# A Minibinder at the Surface of a Heptose Phosphatase

We start with a three-helix minibinder of 63 residues, set against D,D-heptose 1,7-bisphosphate phosphatase from Acidobacteriaceae. Every structure and outcome here is a computed view of the interface, with no laboratory measurement behind it.

Target sequence: MQNLQNKMFIFLDRDGVINRKPPEGEYVERWEDFHILPGVEQAVAVLNTHGKKVIVVTNQRGVALGKYRAADVEFIHQKLQEQLANAGGHIDAFYYCPHDREECDCRKPKPGLILQAFHDFPEANAANSVIIGDSLSDLEAGHSLGMPSIFIDGPRERQKPGAEQARSVAGKTCHSLAEAVDAILRPQRIKPE

Starting design: RTSEEMAEFLVEVAARALRSDEEGIERSREYNLSKMRQMSEEEFARFFREQYRILAEGAERRQ

Modelled complex:
């Protein structure tokens, strides 16, 4: 992935990128379970300052499984937005998939959430967007549209199957959103002499 | 239509509808060819029909 500075639309997975991923078999059901990862608030604010649109796309299968309601997801996103505002940043839009597997067009790796954002942001397209995620399904949703990706290589005990393939196919691998944002905004290196 | 032709068609639809650049076209190709190799011919035909429908509907909504 050669030049990320021209990416105007930054698509973020939520769990494992913005907030701590829950242990296997557990869900982020309410705001008290939502723990923002180090550096995320500042990373979002920095993207905003550089004129980037920041869009969250997240699978929330817990809704279909009855672990929490769609309204609970929306409340968590409202509280996240309040926390970001305290740090001078914001997320421009949130999209989530409340469905179980194989019941929709929007559950990643299907591209439906990204396509919803493309509808709402007519300037957005594959060439000016990048997806940042911690699982193969995030990267594949973007790649199916021709969008480049950044893999957040998180704690091994929290990784979904497919992490090795994700490392192989990602345009770049980072360990945090802050690192990914730095990579996106880094000036093109002055040619060494 | 062979599975390879289906994969190339998905690449073309995405590129045209979503304004992919050359890097994006290559990325989409690698993705679709990878799916083709991972799936049986029947599985890939189902994948193709579903992906085509999703991409075509997304493209229509942008008009």
């Amino acid at each position: 992935m050669q030049n990320l500075q021209n990416k105007m639309f930054i698509f973020l997975d939520r769990d494992g990128v913005i907030n701590r991923k829950p242990p296997e078999g557990e869900y982020v059901e309410r705001w008290e379970d939502f723990h923002i990862l180090p550096g995320v608030e500042q990373a979002v604010a920095v993207l905003n300052t550089h004129g980037k649109k920041v869009i969250v796309v997240t699978n929330q299968r817990g809704v279909a499984l009855g672990k929490y309601r769609a309204a609970d997801v929306e409340f968590i996103h409202q509280k996240l937005q309040e926390q970001l505002a305290n740090a001078g940043g914001h997320i421009d839009a949130f999209y989530y998939c409340p469905h179980d597997r194989e019941e929709c067009d929007c559950r990643k790796p299907k591209p439906g959430l990204i396509l919803q954002a493309f509808h709402d942001f007519p300037e957005a397209n594959a060439a000016n967007s990048v997806i940042i995620g911690d699982s193969l399904s995030d990267l594949e949703a973007g790649h199916s549209l021709g969008m480049p990706s950044i893999f957040i290589d998180g704690p091994r005990e929290r990784q979904k199957p497919g992490a090795e393939q994700a490392r192989s196919v990602a345009g770049k691998t980072c360990h945090s959103l802050a690192e990914a944002v730095d990579a996106i905004l880094r000036p093109q290196r002055i040619k060494p002499e | 239509r062979t599975s390879e032709e289906m994969a190339e068609f998905l690449v073309e639809v995405a590129a045209r509808a979503l304004r992919s650049d050359e890097e994006g076209i290559e990325r989409s190709r690698e993705y679709n060819l990878s799916k083709m190799r991972q799936m049986s011919e029947e599985e890939f035909a189902r994948f193709f029909r579903e992906q085509y429908r999703i991409l075509a509907e997304g493209a229509e909504r942008r008009q």

On binder helix 1, Leu18 nestles against target Leu115, Phe118 and Leu145, while its backbone hydrogen-bonds to that of target Ala126. Helix 2 lays Arg27, Tyr31 and Lys35 along the target's stretch from Glu140 to Pro148. Helix 3 runs past target Asp105 and Lys110 toward Phe118 and His119. All mutations are in the binder, and each round builds on the running best, initially this design.

## Helix 2 and the target's Gly146 loop

Problem, round 1: Binder Arg27 lies against target His143, Met147 and Pro148 and hydrogen-bonds to the Gly146 backbone. Binder Glu57 sits near the like-charged target Asp105. Is a variant with Arg27Asp and Glu57Gln predicted to bind less or more avidly than the start?

Solution: Far less avidly, and it has no reliable pose. A short, charged aspartate may suit this patch poorly, but the two mutations cannot be judged separately.

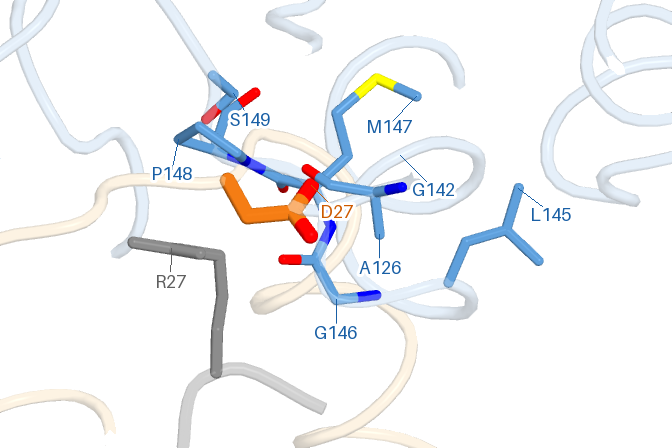
Arg27Asp is overlaid on the earlier pose near target Gly146, Met147 and Pro148, with the old side chain gray, the new one orange and target residues blue. The close-ups each come from a single predicted structure, whose polar contacts are dashed; the discussion ignores those that don't recur across predictions.

Problem, round 2: Arg27Ile replaces the same arginine, with its hydrogen bond to target Gly146. Before it goes on an order sheet, does it hurt predicted binding?

Solution: No, it is predicted to help greatly, and this becomes the running best. Ile27 gives up the hydrogen bond and fits against target His143, Gly146, Met147 and Pro148. A compact hydrophobic group probably covers this surface without the cost of partly burying a charge.

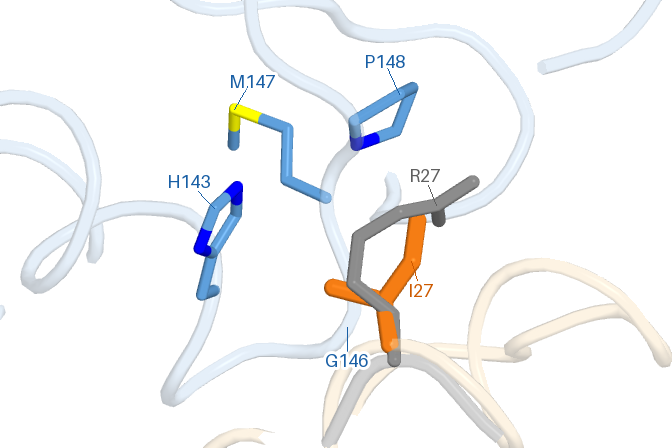
Arg27Ile is shown with target His143, Gly146, Met147 and Pro148.

## The end of helix 1 and the adjoining loop

Problem, round 3: Binder Arg19, in the loop, rests on target Asn125. Is it true that Arg19Gly would leave predicted binding unaffected?

Solution: No, predicted binding drops sharply. Gly19 only grazes target Asn125 and Ala127, and the binder shifts. Its Ser20 and Asn32 gain hydrogen bonds to the target backbone, but Ile27 leaves target Met147, and the salt bridges to target Lys110 and Asp105 break. Glycine's flexibility may loosen a loop that positions the helices.

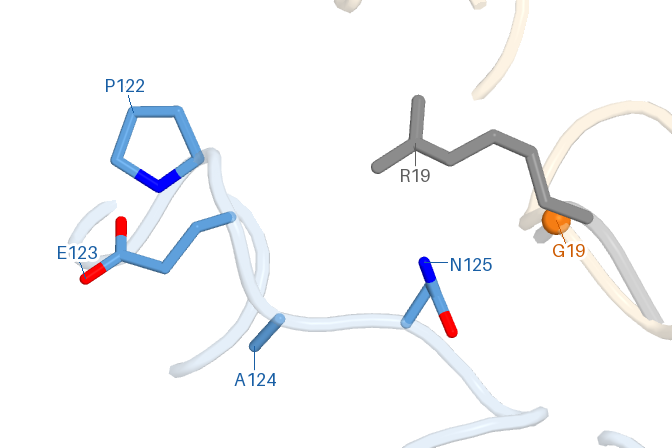
Arg19Gly is shown beside target Pro122 through Asn125.

Problem, round 4: In the running best, binder Leu18 touches target Phe118 and Leu145, and binder Arg19 touches target Asn125. Is Leu18Ala with Arg19Gly deleterious?

Solution: Yes, strongly so in the prediction. Ala18 keeps only the backbone bond to target Ala126. The pose shifts again, making some new contacts but losing Ile27's contact with target Met147 and the salt bridge to target Lys110. Since Arg19Gly does similar damage alone, we learn little about the alanine.

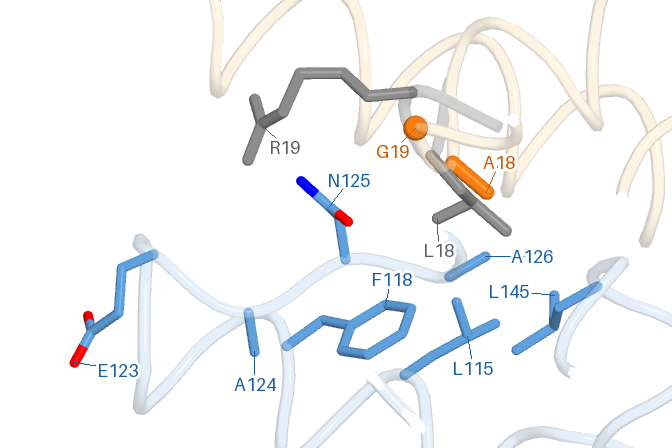
Leu18Ala and Arg19Gly appear with target Phe118, Asn125, Ala126 and Leu145.

## Along the three helices

Problem, round 5: Binder Ala14, on helix 1, brushes target Ser144, while Arg53, on helix 3, forms a salt bridge with target Asp105. Is Ala14Thr with Arg53Asn harmful or helpful to the complex?

Solution: Neither; the prediction is roughly neutral, and the running best stands. Thr14 now meets target Leu145, Asn53 has no lasting contact, and binder Glu50 loses its salt bridge to target Lys110 along with its repulsive approach to Asp105. Gains may offset losses, or these salt bridges may be worth little.

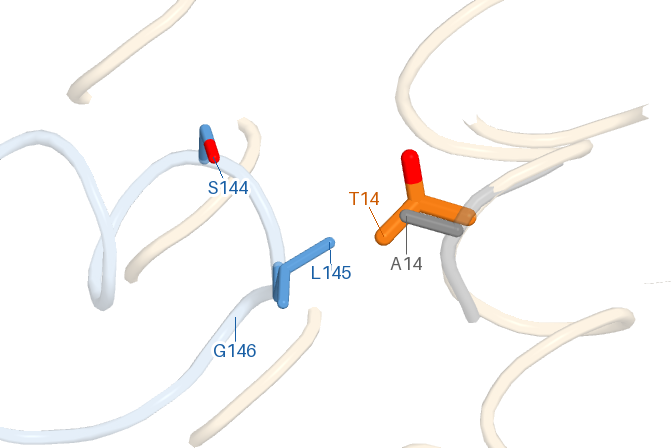
Ala14Thr is shown with target Ser144, Leu145 and Gly146.

Problem, round 6: On binder helix 1, Phe9 makes no consistent target contact, while Leu18 leans on target Phe118 and Leu145. Suppose someone swaps in Phe9Ala and Leu18Ala. Is that an upgrade?

Solution: No, it is a large predicted downgrade, with the binder's placement uncertain. Phe9 might support the binder's own fold, though this pair does not isolate it.

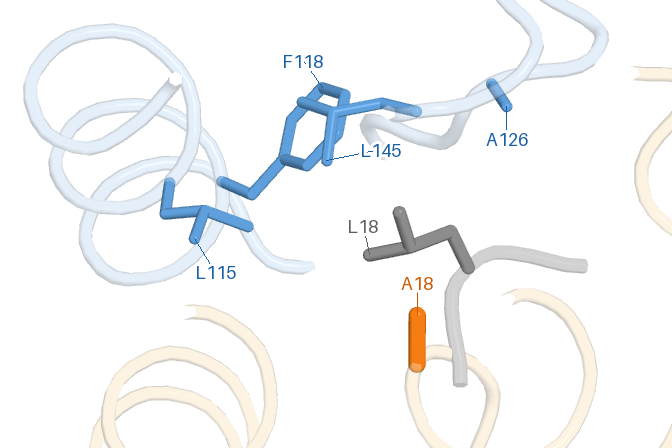
Leu18Ala is overlaid on the earlier pose by target Leu115, Phe118 and Leu145.

Problem, round 7: Binder Tyr31 covers target Glu140, His143 and Ser144, and binder Ile54, on helix 3, meets target Asp105 and Pro111. With Tyr31Val and Ile54Tyr, should we expect less or more avid binding?

Solution: Much less avid binding is predicted, and no dependable pose emerges. Valine may cover too little of the target helix, the new tyrosine may crowd its site, or both.

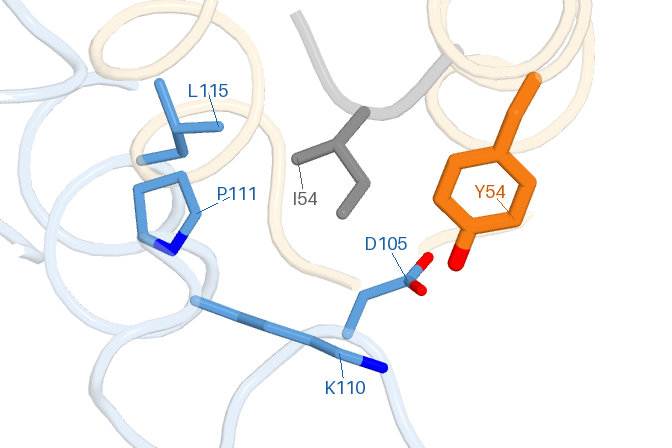
Ile54Tyr is laid onto the earlier pose near target Asp105, Lys110 and Pro111.

Problem, round 8: Leu18Gln changes only the binder leucine lying on target Phe118 and Leu145. Does it hurt modelled binding?

Solution: Yes, modelled binding suffers badly, and the binder cannot be placed with confidence. The likely reason is that a polar amide gives up water here and finds no hydrogen-bond partner among these hydrophobic side chains.

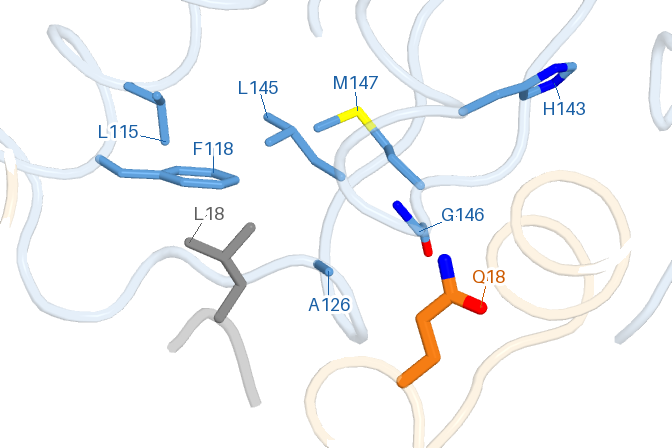
Leu18Gln is overlaid on the earlier pose among target Leu115, Phe118 and Leu145.

Problem, round 9: Binder Arg61, late in helix 3, rests against target His119. Is it true that Arg61Leu would leave predicted binding unaffected?

Solution: Yes, essentially, and the mutation is not kept. Leu61 still lies against His119, and its backbone hydrogen-bonds to that residue. This contact apparently needs no positive charge.

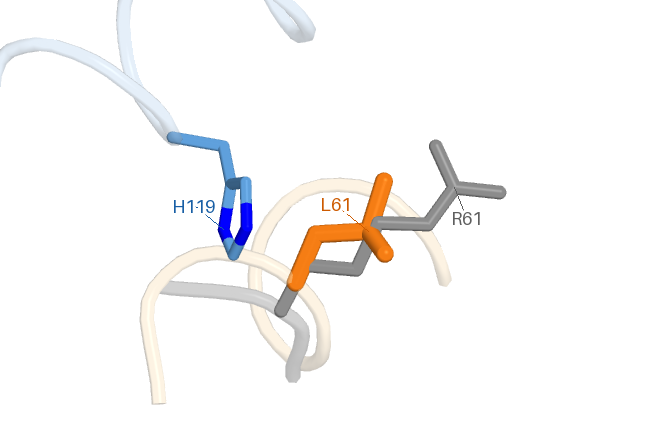
Arg61Leu is shown beside target His119.

## The face formed by helices 1 and 2

Problem, round 10: Binder Leu18 contacts target Phe118 and Leu145, and binder Ile27 covers target His143 and Gly146 through Pro148. Is Leu18Gln with Ile27Lys deleterious?

Solution: Yes, severely in the prediction, which offers no trustworthy pose. Both mutations put polar groups at hydrophobic contacts, but Leu18Gln is very damaging alone, so the lysine's share is unknown.

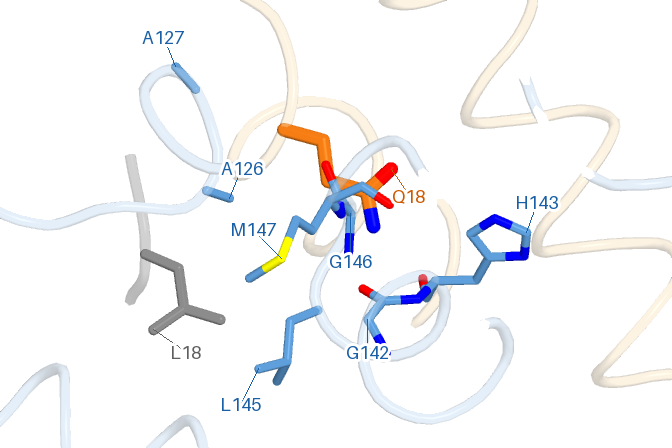
Leu18Gln is laid onto the earlier pose near target Ala126, Ala127 and Leu145.

Problem, round 11: Binder Arg19 meets target Asn125, and binder Tyr31 spans target Glu140, His143 and Ser144. Is Arg19Met with Tyr31Leu harmful or helpful?

Solution: The pair is predicted to be very harmful, leaving the pose unresolved. Leucine may be a poor substitute for a flat aromatic ring, although the loop mutation could also be responsible.

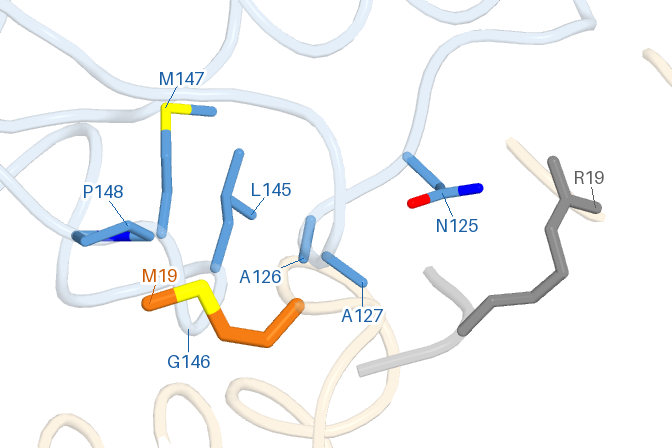
Arg19Met is overlaid on the earlier pose beside target Asn125, Ala126 and Ala127.

Problem, round 12: Binder Glu23, early in helix 2, touches target Gln2. Suppose we swap in Glu23Gln. Would that be an upgrade?

Solution: No, the prediction is more of a wash, and Glu23 stays. Gln23 only skims Gln2, which suggests that neither this contact nor the charge contributes much.

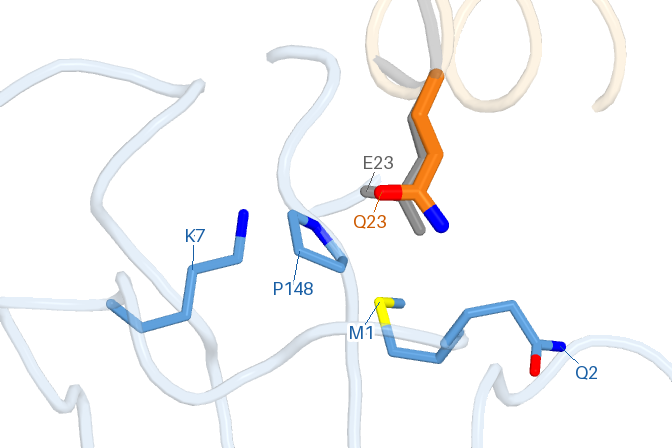
Glu23Gln is shown with target Met1, Gln2, Lys7 and Pro148.

Problem, round 13: Tyr31Asn, on its own, replaces the binder ring lying over target Glu140, His143 and Ser144. Can you tell whether it is predicted to bind less or more avidly than the running best?

Solution: Far less avidly, with no convincing pose. Small, polar asparagine probably cannot replace the ring's broad contact. That reading also fits the paired variants carrying valine or leucine here.

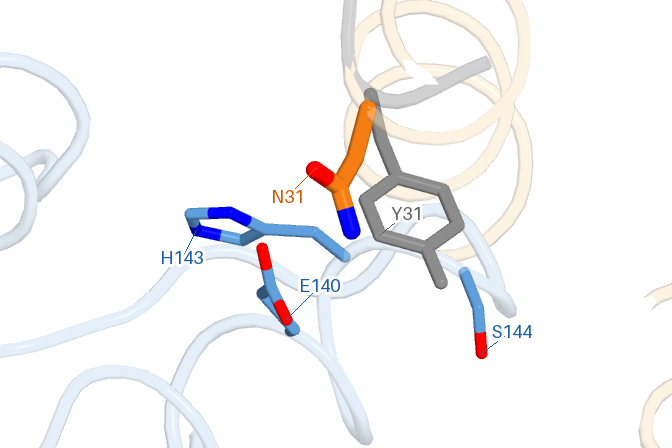
Tyr31Asn is laid onto the earlier pose against target Glu140, His143 and Ser144.

Problem, round 14: Binder Leu18 sits on target Phe118 and Leu145, while Ser28, on helix 2, lightly touches target His143, Ser144 and Gly146. Does Leu18Ala with Ser28Asn hurt computed binding?

Solution: Yes, computed binding suffers greatly, and the placement is unreliable. Asparagine may be too large for a spot so near the target backbone, but it is not tested alone.

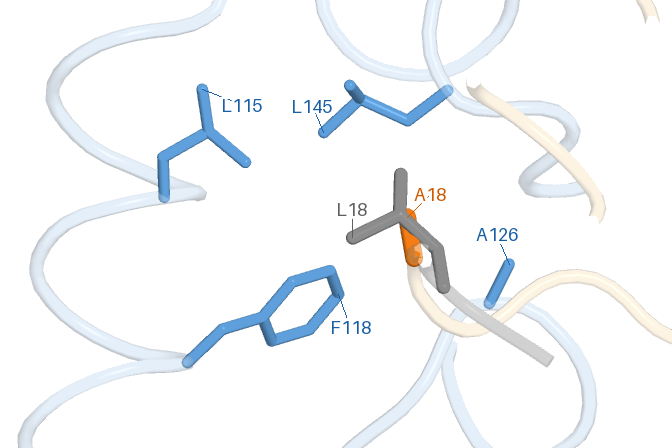
Leu18Ala is overlaid on the earlier pose with target Phe118, Ala126 and Leu145.

Problem, round 15: Binder Ile27 fits against target His143 and Gly146 through Pro148, and binder Lys35 forms a salt bridge with target Glu140. Is it true that Ile27Trp with Lys35His would leave predicted binding unaffected?

Solution: No, predicted binding falls steeply, and no pose is well defined. Tryptophan may be too bulky, and the shorter, mostly neutral histidine may forfeit the salt bridge. Either could account for the fall.

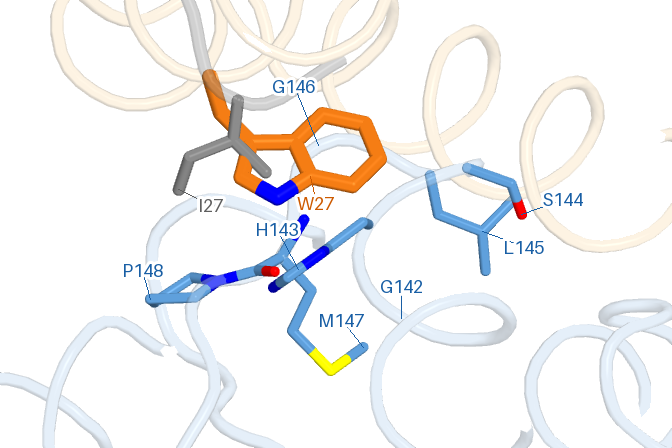
Ile27Trp is laid onto the earlier pose near target His143, Gly146, Met147 and Pro148.

Problem, round 16: Arg1, at the binder's amino terminus, has no persistent target contact, and binder Leu18 lies against target Phe118 and Leu145. Is Arg1Met with Leu18Ala deleterious?

Solution: No, it is predicted to be advantageous, and both mutations join the running best. Ala18 loses target Phe118 but keeps Leu145 and the backbone bond to Ala126. Binder Ser20 gains a hydrogen bond to the target Leu145 backbone, Glu23 gains one to target Gln2, and Ile54 reaches target Lys110. Meanwhile, binder Arg19 leaves target Asn125, and Arg62 loses its bond to the target Phe118 backbone.

A smaller nonpolar residue may let the neighboring loop settle closer, but neither mutation is isolated, and the contacts explain no role for Met1. The earlier losses with Leu18Ala may therefore owe much to its companions.

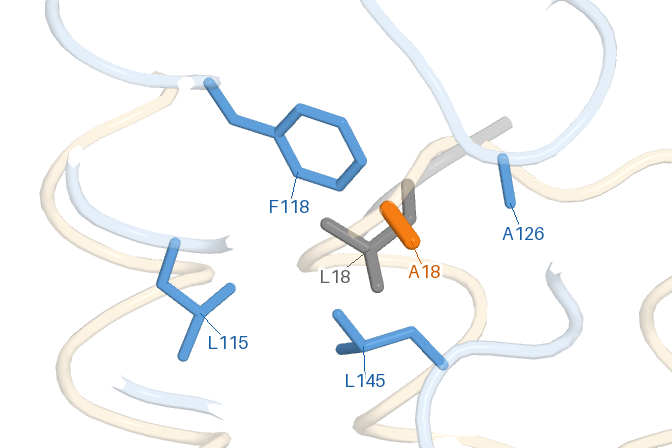
Leu18Ala is shown with target Leu115, Phe118, Ala126 and Leu145.

## The whole interface

The best design overall carries Arg1Met, Leu18Ala and Arg27Ile. It is predicted to bind far better than the start, with a confidently modelled interface.

Final design: MTSEEMAEFLVEVAARAARSDEEGIEISREYNLSKMRQMSEEEFARFFREQYRILAEGAERRQ

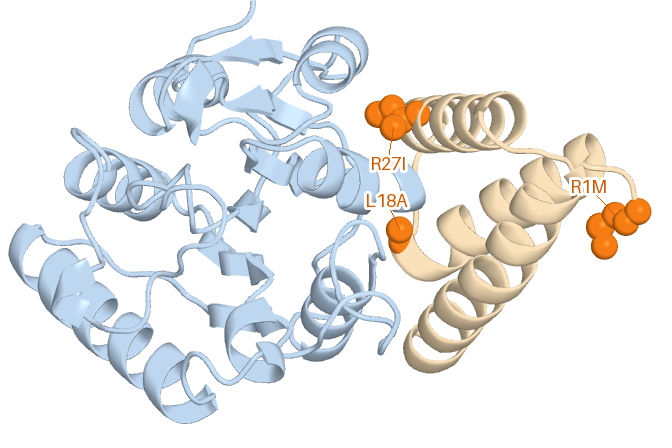
The final complex shows the target in pale blue and the binder in pale orange, with side chains that differ from the start as orange spheres.

What does this target want? Most clearly, the predictions favor a compact hydrophobic residue, isoleucine, at binder position 27 against target His143 and Gly146 through Pro148, with tyrosine at 31 over the adjacent target helix. At binder position 18 they favor a nonpolar side chain by target Leu145, either leucine or, in some combinations, alanine, with its backbone bonded to target Ala126. They also favor keeping binder Arg19, perhaps for loop shape, since its contact with target Asn125 is absent from the best design.

Binder positions 14, 23, 53 and 61 tolerate the mutations tried. The predictions argue against glutamine at 18, glycine at 19 and asparagine at 31. They prefer isoleucine to arginine at 27 and, on the weaker evidence of paired mutations, discourage other charged or very bulky residues there, as well as aliphatic replacements for Tyr31.